# Shaping a helical minibinder for a YdhG-like domain

The binder covers a face of a bacterial YdhG-like domain-containing protein made of strands, the loops around them and the edge of a helix. Tyrosines and aliphatic side chains share this surface with lysines and arginines.

Target sequence: MAKANNKTVPTQLKVQDYLNAIEDPQRKEDCIRIHDMMKEITGREPKMWGTSIVGFGTYHYKYESGREGNMLMTGFSNRKQSITLYILGGLNKREELLSKLGPYKTGKSCLYIKRLEDINTDILKKMIEIDFKHVTEKYEIVD

Starting binder, 82 residues: GKSRAEIFEELLERIFSEMMEEAKENKDEDPGELADRYMDRFLEEFKESFDDDDDDPLEDDLYEIFQAFFLNNIDDFDDLFQ

Structure prediction before any mutation:
Amino acid sequence: MAKANNKTVPTQLKVQDYLNAIEDPQRKEDCIRIHDMMKEITGREPKMWGTSIVGFGTYHYKYESGREGNMLMTGFSNRKQSITLYILGGLNKREELLSKLGPYKTGKSCLYIKRLEDINTDILKKMIEIDFKHVTEKYEIVD
Amino acid sequence: GKSRAEIFEELLERIFSEMMEEAKENKDEDPGELADRYMDRFLEEFKESFDDDDDDPLEDDLYEIFQAFFLNNIDDFDDLFQ
Repeated sequence: MAKANNKTVPTQLKVQDYLNAIEDPQRKEDCIRIHDMMKEITGREPKMWGTSIVGFGTYHYKYESGREGNMLMTGFSNRKQSITLYILGGLNKREELLSKLGPYKTGKSCLYIKRLEDINTDILKKMIEIDFKHVTEKYEIVD
Repeated sequence: GKSRAEIFEELLERIFSEMMEEAKENKDEDPGELADRYMDRFLEEFKESFDDDDDDPLEDDLYEIFQAFFLNNIDDFDDLFQ
């Protein structure tokens, strides 16, 4: 049957080049720390997904609708206004942790922060761990 | 009629297309807030299309489905907010 043609897939672009290209020293340091944090929690080497996402791990989804494909398990992007953290899983399970995190902005499945120094990184690590566990338990892992 | 899969795919494509059109007109808007508003619309319209008990499993997955679709198109979306 028809398989979704995902546009955002792993590429040959190097994660180190992406990190090295960050001009602002504070943003670069924060992104490197997030990279190291996600690498340690996931045990995985990152890949560039598309041009802008540093992704760790790959899961396969197949929903009742017939939509299926591969996607990153967790990751981040350096954006102009903020660092975007791609956190999958139930947002309602994170309300208590979010209350302890510090200054952030959240979407339904993305967390936006300005600086790591302004937030509680132990809480951030817990949120990444919960997201990673959720994906591992719910989906087939394909790397 | 259309199958559930066809209705689902058409809804995703339409919601995303509308989000992209709004982004072109409001380039200073925060992309996360825009995506959140359109995720809420996706959830609402999906429930209206399948407003019966056999939709329950998909409701647990809806935001993860939308996020995967959003991420699959992220480069197109980001190009609008350069």

All structures and binding outcomes here are computed predictions, and none is a laboratory measurement. Each candidate is built on the running best, initially the starting binder, and compared with it. Changes always refer to binder residues.

## The charged rim and the tyrosine patch

Does D40->N + D78->P leave predicted binding unchanged? D40 in the binder's second helix forms a salt bridge with target K108, and D78 in its third helix forms one with target R79.

Result: No, predicted binding goes down. N40 keeps a hydrogen bond to target K108, while P78 makes no lasting contact. Losing charge pairs is a plausible cause, and proline may also disturb the helix.

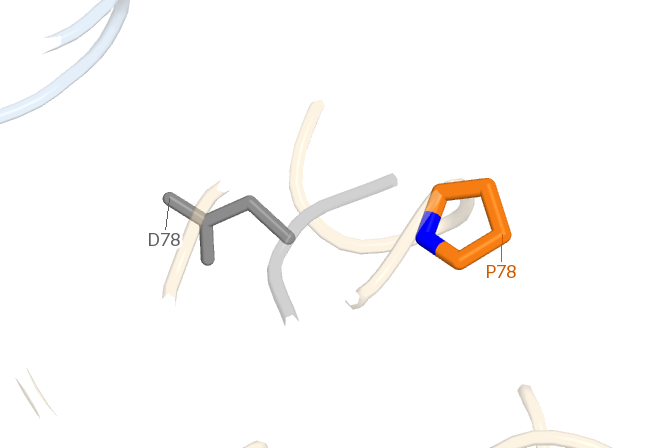
D78->P with the old binder laid onto the new pose, old side chain gray and new orange; target residues, blue in these close-ups, are too distant to be drawn. In every panel, a dashed line is a polar contact in that particular model; the text follows the consensus of the predictions, so the two can differ.

If the binder carried A5->V + D61->I, would its modelled binding get stronger? A5 in the first helix rests on target S65, and D61 in the third pairs with target K138.

Result: No, it is predicted to weaken sharply, and the binder has no reliable placement. Both new side chains branch close to the backbone, which helices tolerate poorly, but the cause is uncertain.

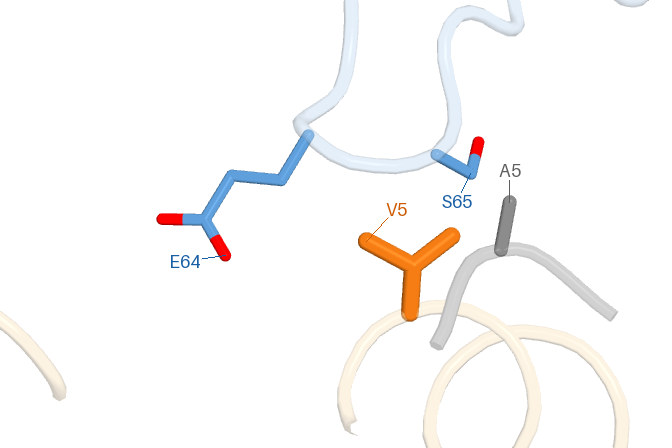
A5->V, with target E64 and S65.

Does computed binding rise after L12->E + A68->L? L12 in the first helix lies against target R67, and A68 in the third against target Y61.

Result: No, computed binding falls. E12 pairs with target R67, and L68 reaches target Y61, Y63 and M71, but binder E9 and F69 lose touch with that arginine. The new salt bridge may merely replace an old one, and the extra packing does not rescue the candidate.

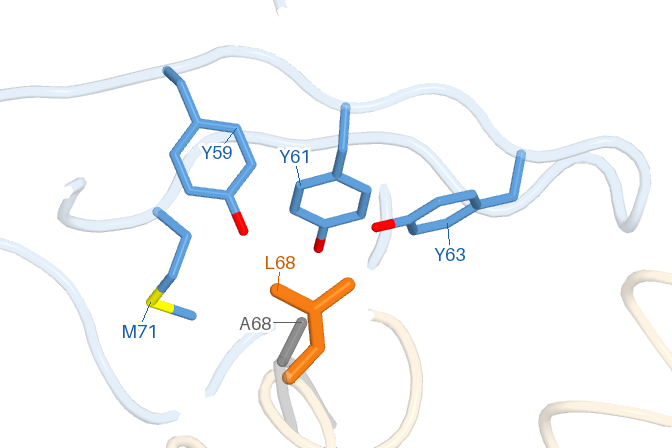
A68->L, with target Y59, Y61, Y63 and M71.

Might G32->V + Y63->N be expected to bind more poorly? G32 in the second helix only grazes target Y112, while binder Y63 in the third covers target G89 and G90.

Result: No; predicted binding is similar, and the running best stays. V32 packs against target Y112, and N63 lies against target K108. Either both changes matter little, or a gain offsets a loss.

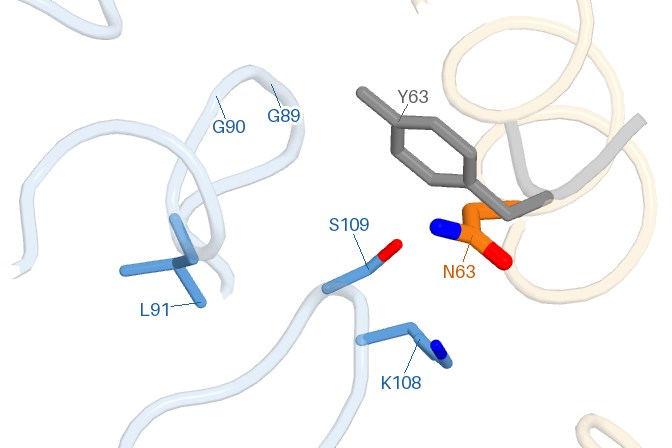
Y63->N, with target G89, G90, K108 and S109.

## Along the binder's third helix

Does Q67->F + D75->H hurt predicted binding? Q67 lies against target L88 and S109 and hydrogen-bonds to the latter's backbone. D75 hydrogen-bonds to target T51 and S52.

Result: Yes, it hurts predicted binding, and the docking becomes uncertain. Phenylalanine cannot replace the amide's hydrogen bond, and histidine may fit poorly where aspartate meets target hydroxyls. Either could be responsible.

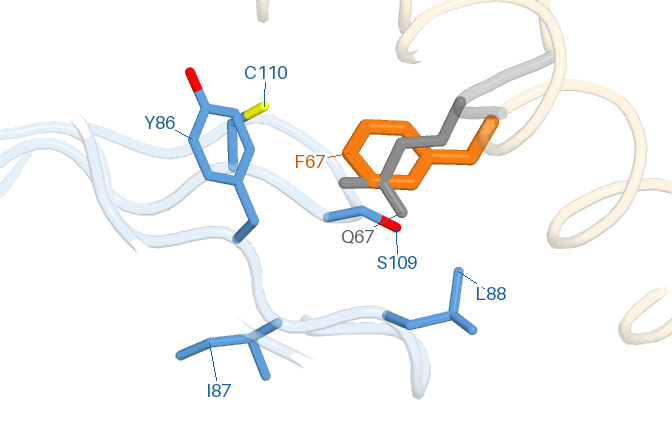
Q67->F, with target Y86, L88 and S109.

Does R4->E + D30->E + L71->P leave modelled binding unchanged? R4 has no stable contact, and loop residue D30 brushes target K105. L71 sits against target M71 and Y86, its backbone hydrogen-bonded to target T8.

Result: No, modelled binding goes far down, with no trustworthy pose. Proline is the likeliest culprit, since it removes the leucine's packing and can kink the helix, though it is not tested alone.

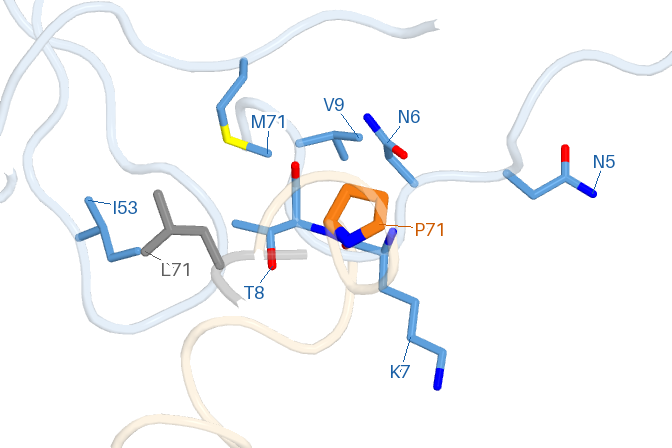
L71->P, laid onto the earlier design's pose, with target T8, I53 and M71.

With P57->A + E64->R + N72->L, would predicted binding get stronger? Loop residue P57 skims target E64. The binder's own E64 pairs with target K138 and hydrogen-bonds to target H134 and Y139, while N72 hydrogen-bonds to the backbone of target K7 and T8.

Result: No, it is predicted to weaken, and no dependable pose emerges. Arginine would bring positive charge toward target K138, and leucine lacks the asparagine's polar tip, so both are suspects.

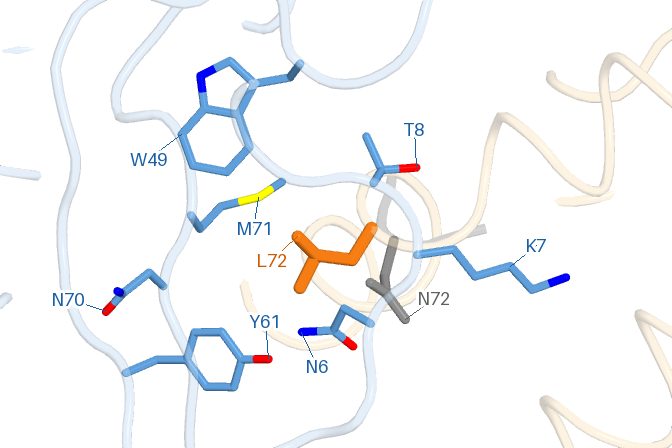
N72->L, with target N6, K7, T8 and Y61.

Does computed binding rise after D36->M + I65->M + N72->E? D36 in the second helix touches target G107 and bonds to the backbone of target K108. I65 lies against target Y63, and N72 holds the target's N6–T8 stretch.

Result: No, computed binding falls. M36 meets target G107 and Y112, and M65 stays on target Y63. E72 turns toward target Y61 and R67, giving up the asparagine's side-chain bonds to the target backbone, and binder D40 loses its salt bridge. These polar losses may outweigh the gains.

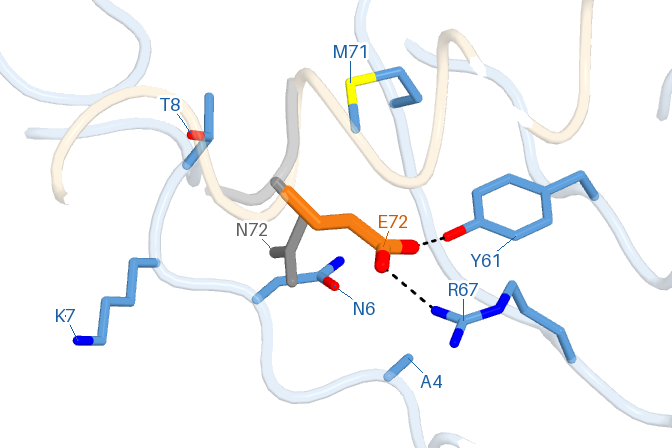
N72->E, with target K7, T8, Y61 and R67.

Might L12->I + D61->E + I65->M be expected to bind more poorly? L12 touches target R67, D61 pairs with target K138, and I65 touches target Y63.

Result: No; predicted binding is about the same, and the running best stays. I12 loses steady contact, E61 shifts to target Y63 and the backbone of target E64, and M65 keeps the isoleucine's partner. The original contacts at binder positions 12 and 61 therefore seem replaceable.

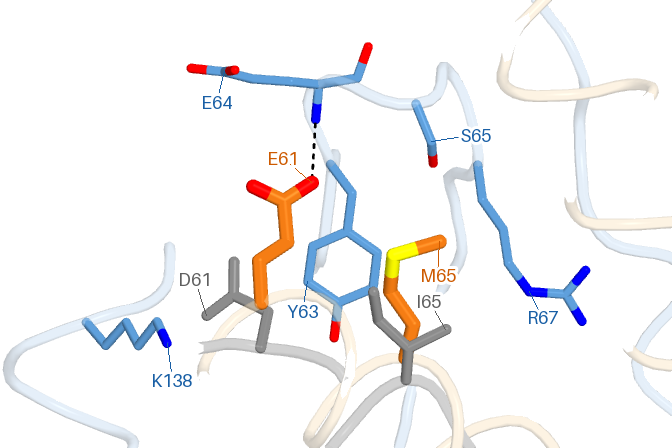
D61->E + I65->M, with target Y63, E64 and K138.

Does E9->D + Q67->D hurt modelled binding? E9 in the first helix pairs with target R67, and Q67 contacts target L88 and S109.

Result: Yes, modelled binding suffers. D9 bonds to target S65, and binder E13 takes over the arginine. D67 still bonds to target S109 but loses the backbone bond and the packing on target L88, suggesting that aspartate is too short here.

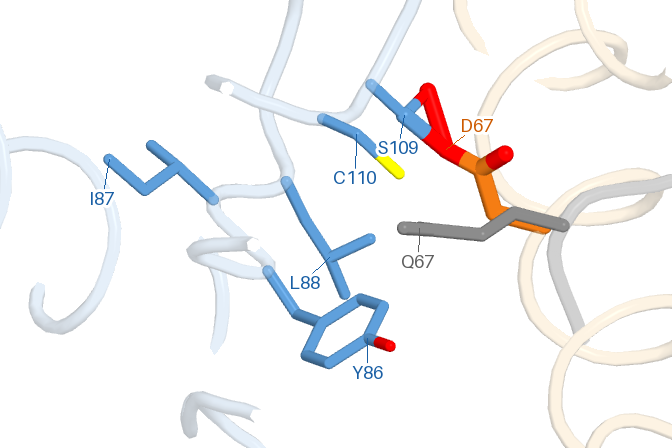
Q67->D, with target Y86, L88 and S109.

Does E33->H + N72->Y leave predicted binding unchanged? E33 in the second helix pairs with target K105, and N72 bonds to the backbone of target K7 and T8.

Result: No, predicted binding drops steeply, and the pose is unreliable. The E33 salt bridge also disappears in the previous neutral candidate, so suspicion falls more on tyrosine, which cannot mimic a compact amide.

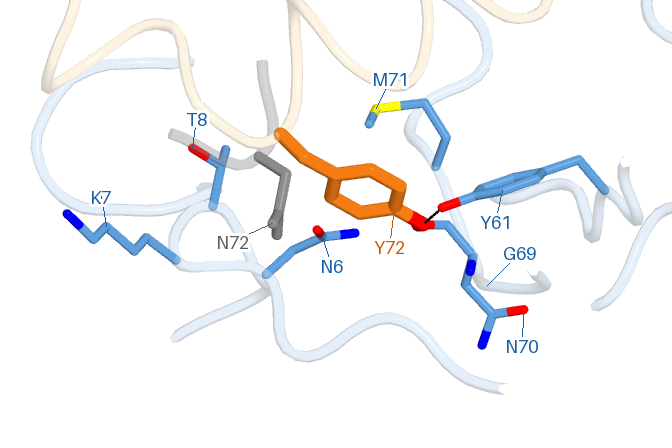
N72->Y, with target N6, K7, T8 and Y61.

If the binder carried Y63->N + E64->K + I74->E, would its computed binding get stronger? Binder Y63 covers target G89 and G90, binder E64 engages target H134, K138 and Y139, and I74 rests on target I53.

Result: No, it is predicted to weaken, with no convincing placement. Y63->N is tolerated in an earlier pair, so the likelier causes are the charge reversal near target K138 and the acid facing hydrophobic target I53.

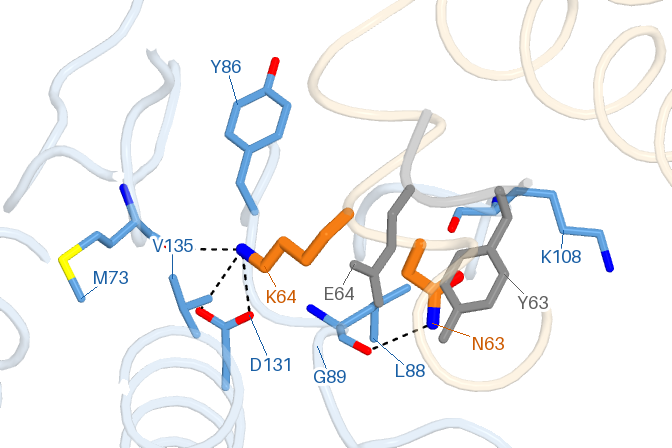
E64->K + Y63->N, with target L88, G89 and K108.

## The strand face and the tyrosine patch

Does predicted binding rise after A5->P + G32->D? A5 rests on target S65, and G32 hardly reaches target Y112.

Result: Yes, predicted binding rises greatly, and this candidate becomes the running best. D32 forms a salt bridge with target R79, hydrogen-bonds to target T84 and packs against target Y112. P5 touches target E64 and S65, and binder D36 shifts onto target Y112. An acid beside an arginine and a hydroxyl plausibly offers more than glycine or the earlier valine, although the proline's share cannot be separated.

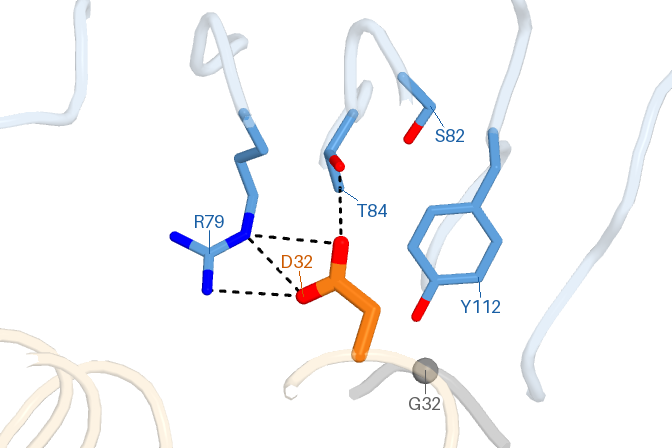
G32->D, with target R79, S82, T84 and Y112.

Might D36->M + I65->M + A68->R be expected to bind more poorly? D36 now bonds to and lies against target Y112, I65 touches target Y63, and A68 touches target Y61.

Result: No; it is predicted to bind better and becomes the running best. R68 packs against target Y61, Y63 and M71 and hydrogen-bonds to target Y59, Y63 and Y139. M36 spreads over target K105, T106, G107 and Y112, while M65 stays on target Y63. Arginine offers both a long stem for packing and a polar tip for tyrosine hydroxyls, which the earlier leucine lacks. Both methionines also appear in a losing candidate, so R68 is an appealing but unproven explanation.

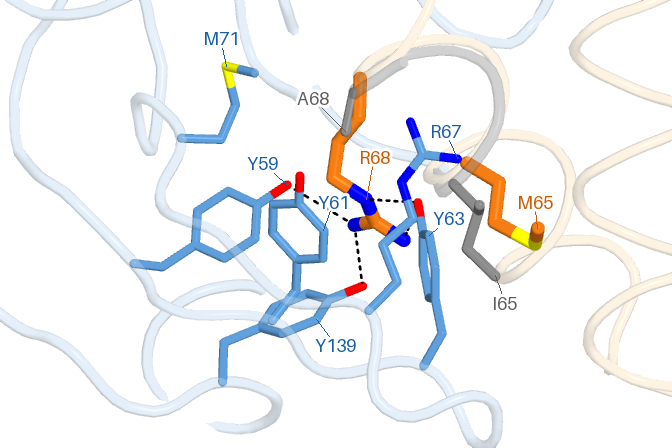
A68->R + I65->M, with target Y59, Y61, Y63, M71 and Y139.

## The hydrophobic patch and the target's N-terminal stretch

Does P31->E + L71->Y + D78->Y hurt computed binding? P31 in the second helix touches target Q81, and D78 pairs with target R79. L71 nestles among target I53, M71, L72 and Y86.

Result: Yes, computed binding declines. E31 hydrogen-bonds to target Q81, and Y78 lies against target R79 without a charge pair. Y71 bonds to the backbone of target S109 but leaves target I53 and L72. The lost packing and salt bridge probably cost more than the new bonds return.

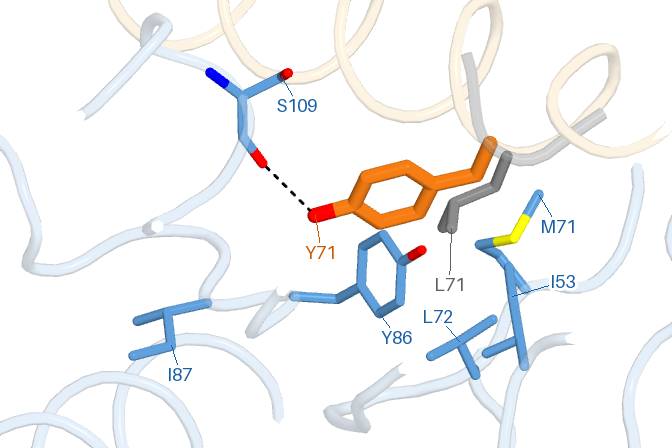
L71->Y, with target I53, M71, L72, Y86 and S109.

Does R14->S + N72->E + D76->L leave predicted binding unchanged? R14 has no regular target partner. N72 bonds to target N6 and the backbone of target K7 and T8, and D76 pairs with target K7.

Result: No, predicted binding goes down. S14 stays out of contact, L76 only brushes target N5, and E72 again turns toward target Y61 and R67. Backbone bonds to target T8 survive, but the hold on this end of the target appears looser.

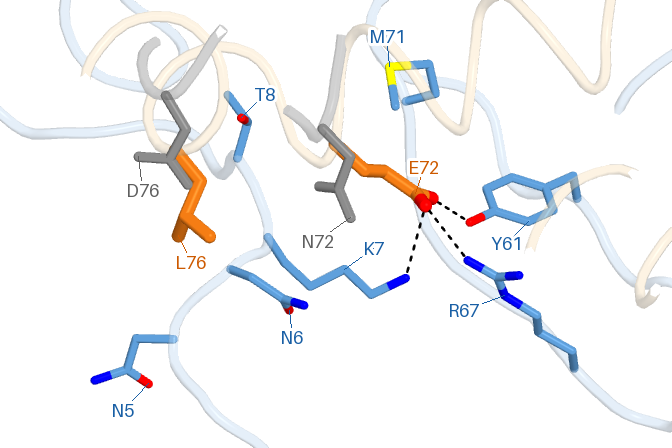
N72->E + D76->L, with target N5, K7, T8, Y61 and R67.

With A35->N + D61->E + L71->F, would modelled binding get stronger? A35 in the second helix grazes target Y112, D61 pairs with target K138, and L71 fills the hydrophobic patch.

Result: No, it is predicted to weaken greatly. N35 bonds to target Y112, and F71 keeps the leucine's partners while adding packing on target T8 and W49. E61 scarcely reaches target K138, and binder E64 loses packing on target L88 and K138. The ring may displace the helix, but the contacts do not explain so large a drop.

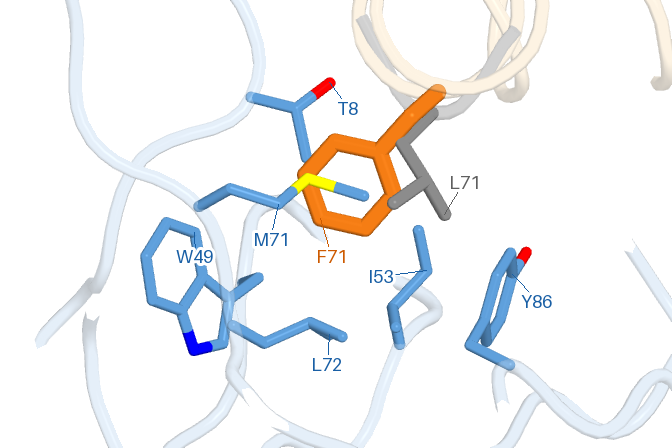
L71->F, with target T8, W49, I53, M71, L72 and Y86.

Does predicted binding rise after N72->E + I74->M? N72 bonds to the target's N6–T8 stretch, and I74 lies against target I53 and R79.

Result: No, predicted binding falls. M74 keeps the same partners, whereas E72 trades target N6 and K7 for target Y61, R67 and M71. Binder E9 also loses packing on target R67. The recurring pattern points to the loss of asparagine, though that change is never tested alone.

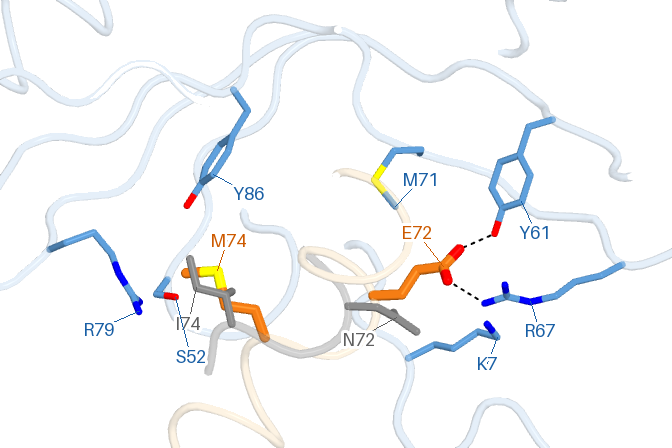
N72->E + I74->M, with target K7, Y61, R67, M71 and R79.

## The whole interface

The overall best design carries A5->P + G32->D + D36->M + I65->M + A68->R. It is predicted to bind far better than the starting binder, with a confidently modelled interface.

Final binder: GKSRPEIFEELLERIFSEMMEEAKENKDEDPDELAMRYMDRFLEEFKESFDDDDDDPLEDDLYEMFQRFFLNNIDDFDDLFQ

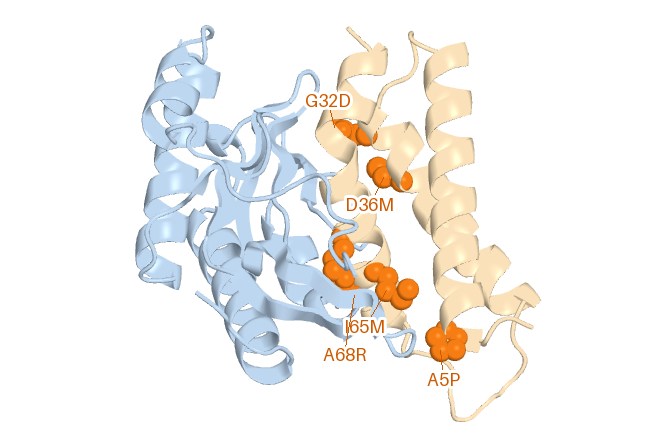
The final complex, with the target pale blue, the binder pale orange and side chains that differ from the start as orange spheres.

What does this target want from a binder? Since every candidate combines changes, single-position preferences remain inferences. The predictions favor a third helix that carries most of the interface: an acid at 64 for target H134, K138 and Y139, glutamine at 67 for target L88 and S109, and arginine at 68 among the target's tyrosines. Further along, they favor leucine at 71 and isoleucine at 74 on the hydrophobic patch, asparagine at 72 against the target's N-terminal backbone, and aspartates at 75, 76 and 78 facing target hydroxyls and positive charges.

On the second helix, the predictions favor aspartate at 32 beside target R79, with methionine fitting at 36 near target Y112. They disfavor positive charge at binder position 64, proline or aromatic rings at 71, and every tested replacement at 67, 72 and 78. Extra contacts alone do not ensure better predicted binding, especially when they displace existing hydrogen bonds or packing.